# A nanobody against an EthD domain-containing protein

The target is a bacterial EthD domain-containing protein, possibly just one domain of it.

Target sequence: MIHQFILAAPKPGMTAQEFQDYWVDVHAVKYAAKIPQIRKYLVDTRVETGADFGTPALPHQGIAEIWLADGEEQLASLQTEEFLQGARLDEPNWAAFWQTIVVDTTAYEVIPGPALAKGQDWVKLTVLMKRRPGLGLEEYRKRTLGGYASVVGATPGLRRYLHAHTVDGAYVFGEAGFDSVEQLWFDDVEALKEALRSPYFTGQVAAARDEVADPKYVFSLAVKENWIIGPEAR

Starting nanobody, numbered sequentially rather than by an antibody scheme: QVQLVETGGGLVQPGGSLRLSCTASGFISNINYVTWYRQAPGKQRELVAVISINYNTTNYTDSVRGRFTISRDNTKNMVYLQMNSLKPEDTAVYYCNVEWNYSWGQGTQVTVSS

A model of the two together, with the target as the first chain:
Amino acid sequence: MIHQFILAAPKPGMTAQEFQDYWVDVHAVKYAAKIPQIRKYLVDTRVETGADFGTPALPHQGIAEIWLADGEEQLASLQTEEFLQGARLDEPNWAAFWQTIVVDTTAYEVIPGPALAKGQDWVKLTVLMKRRPGLGLEEYRKRTLGGYASVVGATPGLRRYLHAHTVDGAYVFGEAGFDSVEQLWFDDVEALKEALRSPYFTGQVAAARDEVADPKYVFSLAVKENWIIGPEAR
Amino acid sequence: QVQLVETGGGLVQPGGSLRLSCTASGFISNINYVTWYRQAPGKQRELVAVISINYNTTNYTDSVRGRFTISRDNTKNMVYLQMNSLKPEDTAVYYCNVEWNYSWGQGTQVTVSS
Repeated sequence: MIHQFILAAPKPGMTAQEFQDYWVDVHAVKYAAKIPQIRKYLVDTRVETGADFGTPALPHQGIAEIWLADGEEQLASLQTEEFLQGARLDEPNWAAFWQTIVVDTTAYEVIPGPALAKGQDWVKLTVLMKRRPGLGLEEYRKRTLGGYASVVGATPGLRRYLHAHTVDGAYVFGEAGFDSVEQLWFDDVEALKEALRSPYFTGQVAAARDEVADPKYVFSLAVKENWIIGPEAR
Repeated sequence: QVQLVETGGGLVQPGGSLRLSCTASGFISNINYVTWYRQAPGKQRELVAVISINYNTTNYTDSVRGRFTISRDNTKNMVYLQMNSLKPEDTAVYYCNVEWNYSWGQGTQVTVSS
């Protein structure tokens, strides 16, 4: 499956809460969920934890995660009336669409964890990363699923861990904005904060990240999941 | 946001060929697909061809399938529409666009006449 991450920021004049409510309750349900080719659809709403790392901070207040079967179904989804006359036309009503970041990925489960269910209270840390200068893309991909993933996977309180590599097609015009997206699940906000402030995360995990990632292009968002379609695929 | 410029139109005989170009500028990482549209005088703008940038998948409206080919340039920020076996009914202004661009460029005129 294609796993697409779409980071969006509030249009000027919207509060973070108004933006998140509109996305989850209106845009996602009334428009985006109607697109027939979307197999799974999740809207992540940003939560303030005080534990986010990475600089500069992104203005984005949520992430859409969309799953499509393949490149042919992804293309077909863009030709539907539900997209062309619905979701696409609604975007300017709530999003600063000129700031939208899209990352198409191949996802790898490092720690599969318990089965996902709608209405779970888990908190998820999403991290966007770019390979450090002088590190080749193939070597970056190898290390991020190897030694790096092993170190991150030992984070105290971690329940589920996914690492997703940006697809090869994103490099066809030269360079991609990010080389990977990773997701770390914790029981709640307090578990996330405890993990991120732990000596293990600030020491061993940070050191492992510095070996593979460019510190200028590491951004994190803590989010809560709002399932629109799923977690089981339709 | 993204700025797209259409070029390569012109006057051609029936059965002839043209290659249109769509050149992108701005934030290329926000381009997931590129669509060619056309608008004949007195008609609504219609989809002609589409390409997924990340997956290199293509589709066409039935009236151009097998005659037109959309492609991308792996070394440049360019998308092409190769138009072969042109017919008088292909006469239109041709536009390219992307998923989050809500304005239209000038387009490029294609005229097929004997």

The site combines the target's helical residues from G71 to F97, strand residues I2 and D104, and a largely hydrophobic patch from V167 to F173. All structures and outcomes here are computed predictions, plausible but never measured. Each trial modifies the best design so far and is compared with it.

## CDR1 and CDR2 around the target's D104

Trial 1, Y33H/Y55G, underperforms in silico. In the starting binder, Y33 of CDR1 rests on target L78, while Y55 of CDR2 lies against target I2, G71 and Q74 and hydrogen-bonds to D104. The variant cannot be placed reliably, perhaps because it gives up so much contact surface.

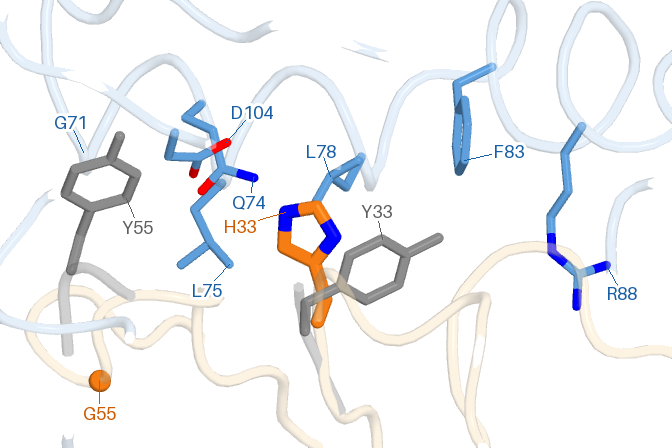
Y33H/Y55G laid onto the earlier pose near target L78, Q74 and D104, with old side chains gray, new ones orange and target residues blue. These views use one predicted model apiece and draw its polar contacts as dashes; the discussion ignores those that don't recur across predictions.

With N30I/Y55D in trial 2, predicted affinity falls sharply. Binder N30 in CDR1 originally only grazes target T100, I101 and V102. No dependable pose emerges; aspartate at binder position 55 may be repelled by the target's acidic D104.

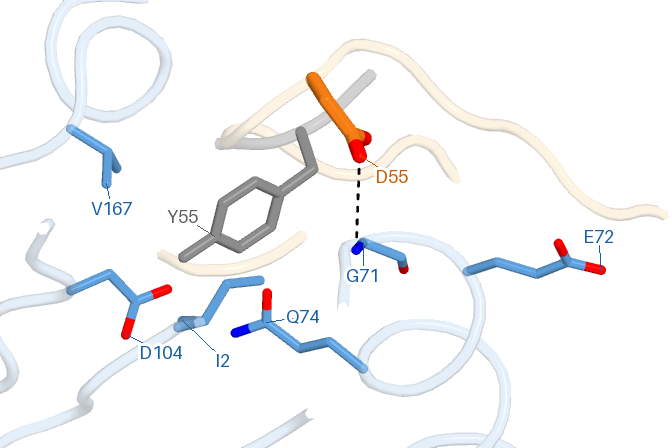
Y55D near target I2, G71, Q74 and D104.

Trial 3, N30G/N54G, is predicted to be very harmful. Binder N54 in CDR2 normally hydrogen-bonds to target D104 and touches V167 and A170. Glycines remove side chains and may loosen both loops, which could explain why the pose becomes uncertain.

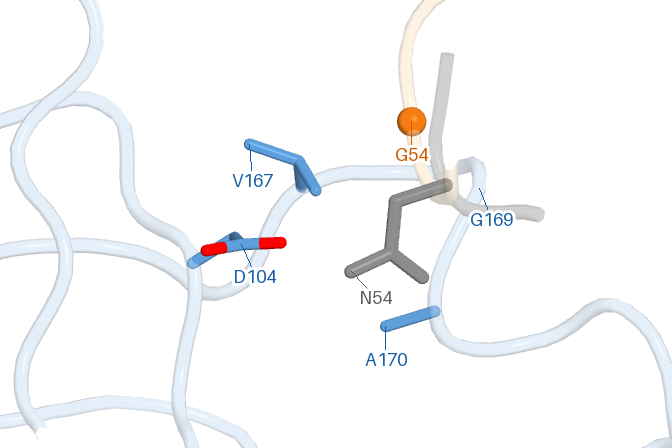
N54G beside target D104, V167 and A170.

In trial 4, I51L/I53L underperforms badly in silico. Of these CDR2 isoleucines, I51 brushes target L75 and I53 leans on target F173. Leucine is similarly hydrophobic, so the lack of a convincing pose suggests that shape matters at one or both positions.

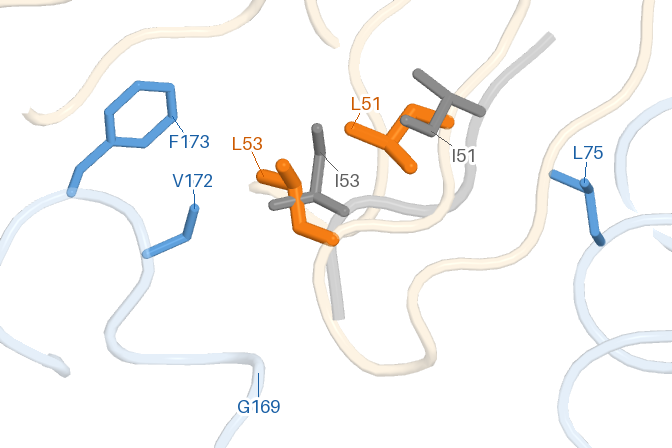
I51L/I53L with target L75, V172 and F173.

## CDR3 and the helical face

Trial 5, Y33F/N101Q, is predicted to be harmless, but brings no gain and is not kept. Binder F33 retains target L78 and adds F83, suggesting the tyrosine hydroxyl is dispensable. In CDR3, Q101 preserves the hydrogen bond to target R88, plausibly because it uses the binder's backbone. Framework R72 also gains contact with target F173.

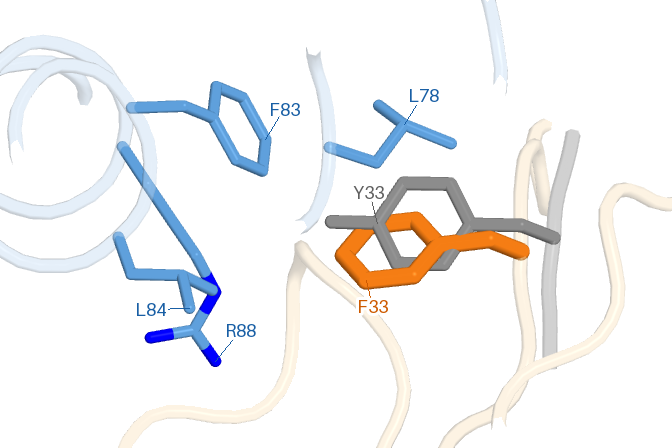
Y33F beside target L78 and F83.

Predicted affinity falls with I51K/E99F in trial 6. Binder I51 has only its light touch on target L75, and E99 in CDR3 has no steady partner. These contacts do not explain the decline, and the variant offers no trustworthy pose.

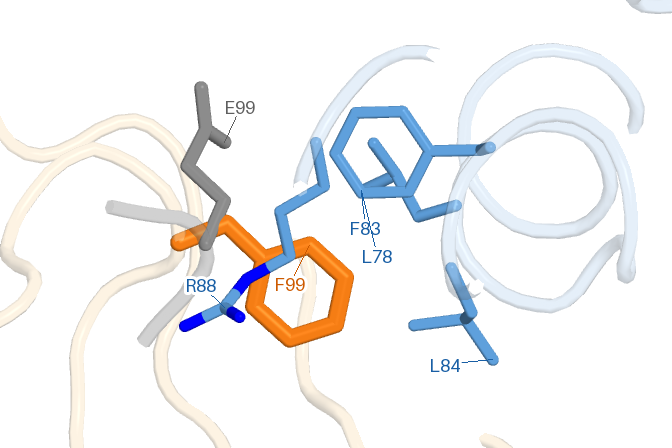
E99F near target L78, F83 and R88.

## The CDR2 tip and its neighbours

Trial 7, N32S/N54D, is predicted to be strongly harmful. Binder N32 in CDR1 only skims target Q4 and V102, whereas N54 bonds to target D104. The new pose is unresolved, but turning that amide into an acid could bring two negative charges together.

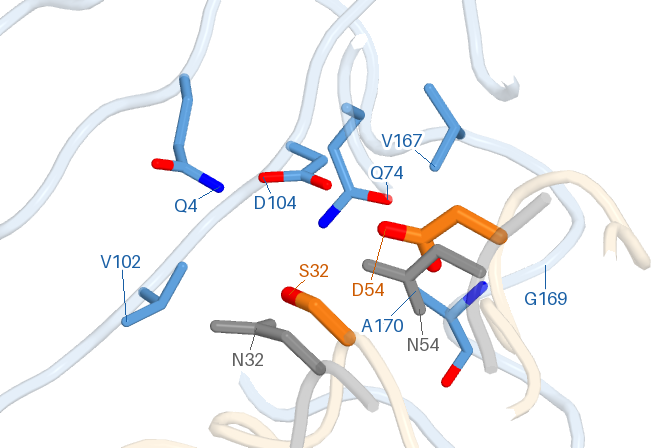
N32S/N54D with target Q4, V102 and D104.

For Y55L/N97L in trial 8, predicted affinity falls steeply. Leucine lacks the ring and hydroxyl that binder Y55 presents to target D104, while binder N97 in CDR3 scarcely reaches target R88 to begin with. Losing tyrosine seems the likelier cause, though no reliable pose supports that inference.

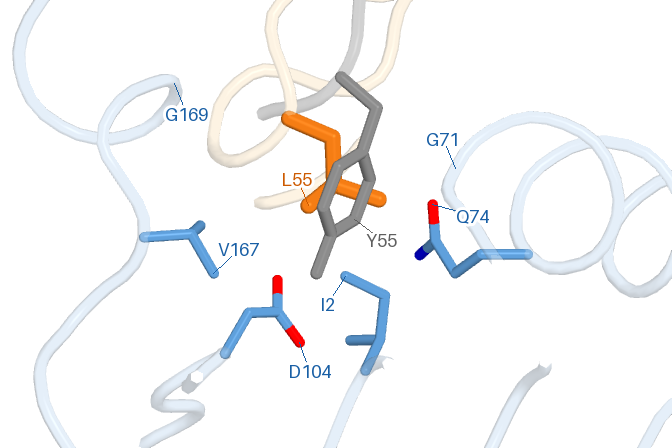
Y55L among target I2, Q74 and D104.

Trial 9, V50G/Y55S, leaves predicted affinity about level and is not kept. Binder V50 in CDR2 originally sits against target L75 and Q79; G50 now just grazes L75, and S55 just grazes target G71. The nanobody shifts, losing the hydrogen bonds from its S52 and N54 and the contact between its I53 and target F173. Instead, binder L4 and C22 meet F173, and binder N30 meets target V103. This rearrangement may compensate for the missing tyrosine.

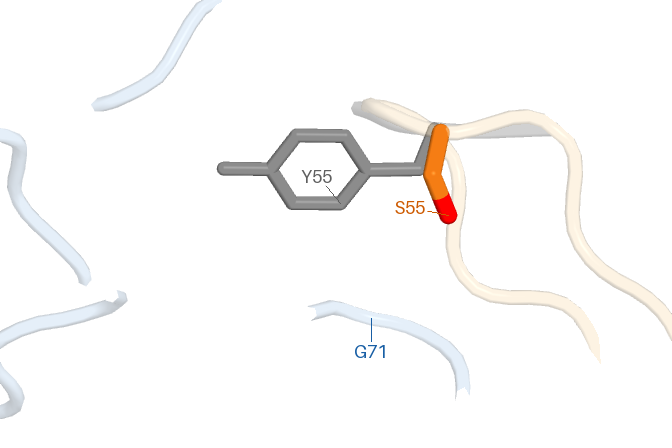
Y55S near target G71, with the old binder laid onto the new pose.

Y33R/T57H, in trial 10, greatly underperforms in silico and has no settled pose. Binder T57 in CDR2 normally fits against target G71 and E72, hydrogen-bonding to the G71 backbone. Histidine may be too bulky there, or arginine's charge may suit the target's hydrophobic L78 poorly.

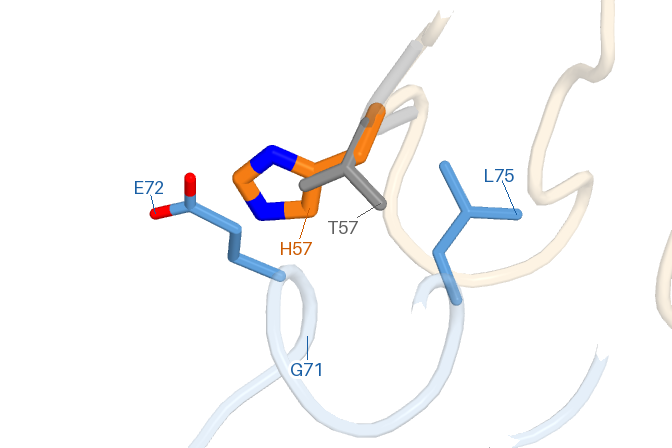
T57H beside target G71, E72 and L75.

With N32V/N54Y in trial 11, predicted affinity rises, and both replacements are carried forward. Binder Y54 gives up asparagine's hydrogen bond and lies against target D104, G169 and A170, while binder V32 lightly touches target Q74 and V102. Binder S29 and I53 also gain contacts with target A176 and V172, respectively. The ring's broad surface may outweigh the lost bond, although neither replacement is tested alone.

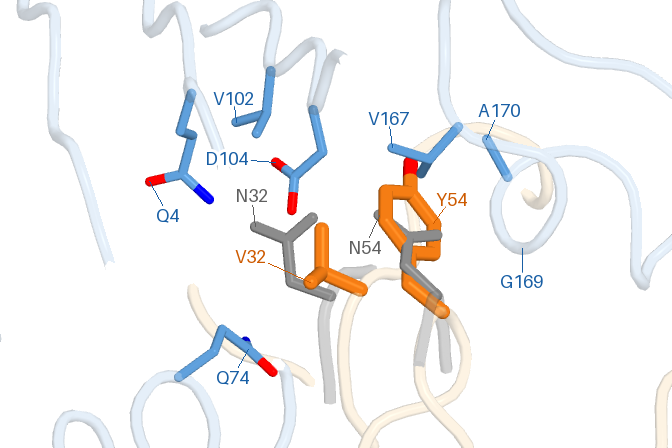
N32V/N54Y with target V102, D104, G169 and A170.

Trial 12, Y55V/T58W, is predicted to be very harmful to this new design. Valine cannot reproduce the hydrogen bond from binder Y55 to target D104, and tryptophan adds bulk in CDR2 where T58 merely brushes target L75. Either could account for the uncertain pose.

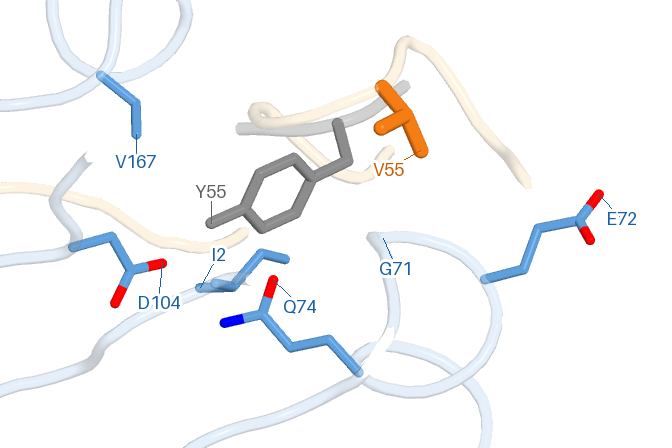
Y55V near target I2, G71, Q74 and D104.

## CDR1 and CDR2 around the target's L78 and V102

In trial 13, Y33S/Y54F far outperforms the best design so far in silico and takes its place. Binder S33 hardly reaches target L78, while F54 contacts target V102, D104, V167 and A170. Binder F27 in CDR1 settles onto target W98, Q99 and T100, although binder S29 and N59 lose their packing against target A176 and Q79. Phenylalanine may suit its mostly nonpolar neighbours better, and serine may let CDR1 reposition; their contributions cannot be separated.

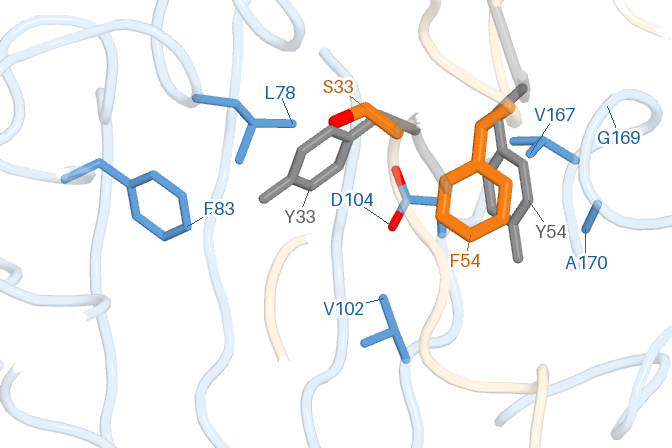
Y33S/Y54F with target L78, V102, D104, V167 and A170.

Predicted affinity hardly changes with F27L/V32I in trial 14, and the pair is not kept. Binder I32 contacts target L78 and V102, as V32 does by this stage. Binder L27 holds target W98 but releases Q99 and T100, and binder I31 and T57 lose target F173 and L75, respectively. Similar hydrophobic side chains apparently preserve enough of the fit.

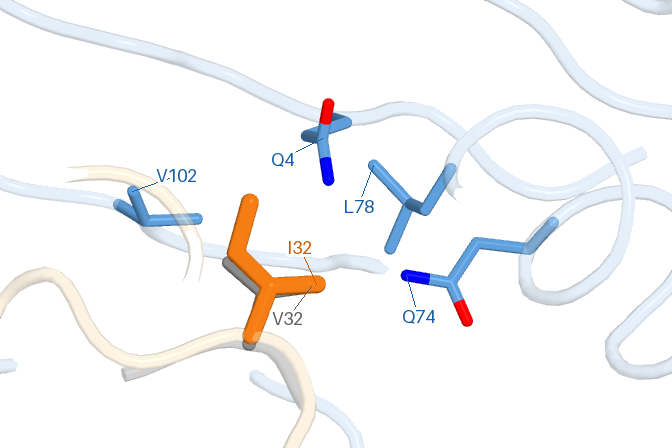
V32I beside target L78 and V102.

## The whole interface

The best design overall comes from trial 13. It carries N32V/Y33S/N54F and far outperforms the starting nanobody in silico, with a confidently modelled interface.

Final sequence: QVQLVETGGGLVQPGGSLRLSCTASGFISNIVSVTWYRQAPGKQRELVAVISIFYNTTNYTDSVRGRFTISRDNTKNMVYLQMNSLKPEDTAVYYCNVEWNYSWGQGTQVTVSS

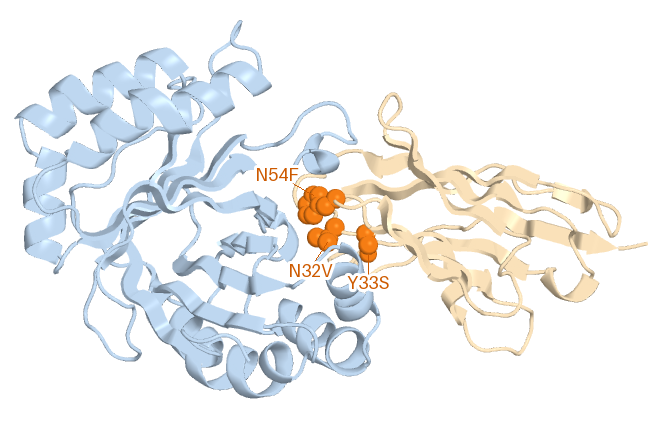
The final complex, with the target pale blue, the binder pale orange and side chains that differ from the start as orange spheres.

The predictions favor an aromatic CDR2 tip: phenylalanine at binder position 54 against target V102, V167 and A170, and tyrosine at 55 hydrogen-bonding to target D104. Around it, small polar S52 and T57 bond to target Q74 and G71, while binder I28, I31 and I53 cover target F173.

In CDR1, they favor hydrophobic side chains at 27 and 32, facing target W98 and L78/V102 respectively, and accept a small serine at 33. CDR3 completes the interface, with hydrogen bonds to target R88 and the rings of binder W100 and Y102 against target F97.

The predictions argue against acids at binder positions 54 or 55, glycine at 54, positive charges at 33 or 51, leucines at 51 and 53 together, and bulky rings at 57 or 58. Loss of binder Y55 is tolerated only alongside a shifted pose. Because every replacement comes paired with another, each of these preferences remains an inference.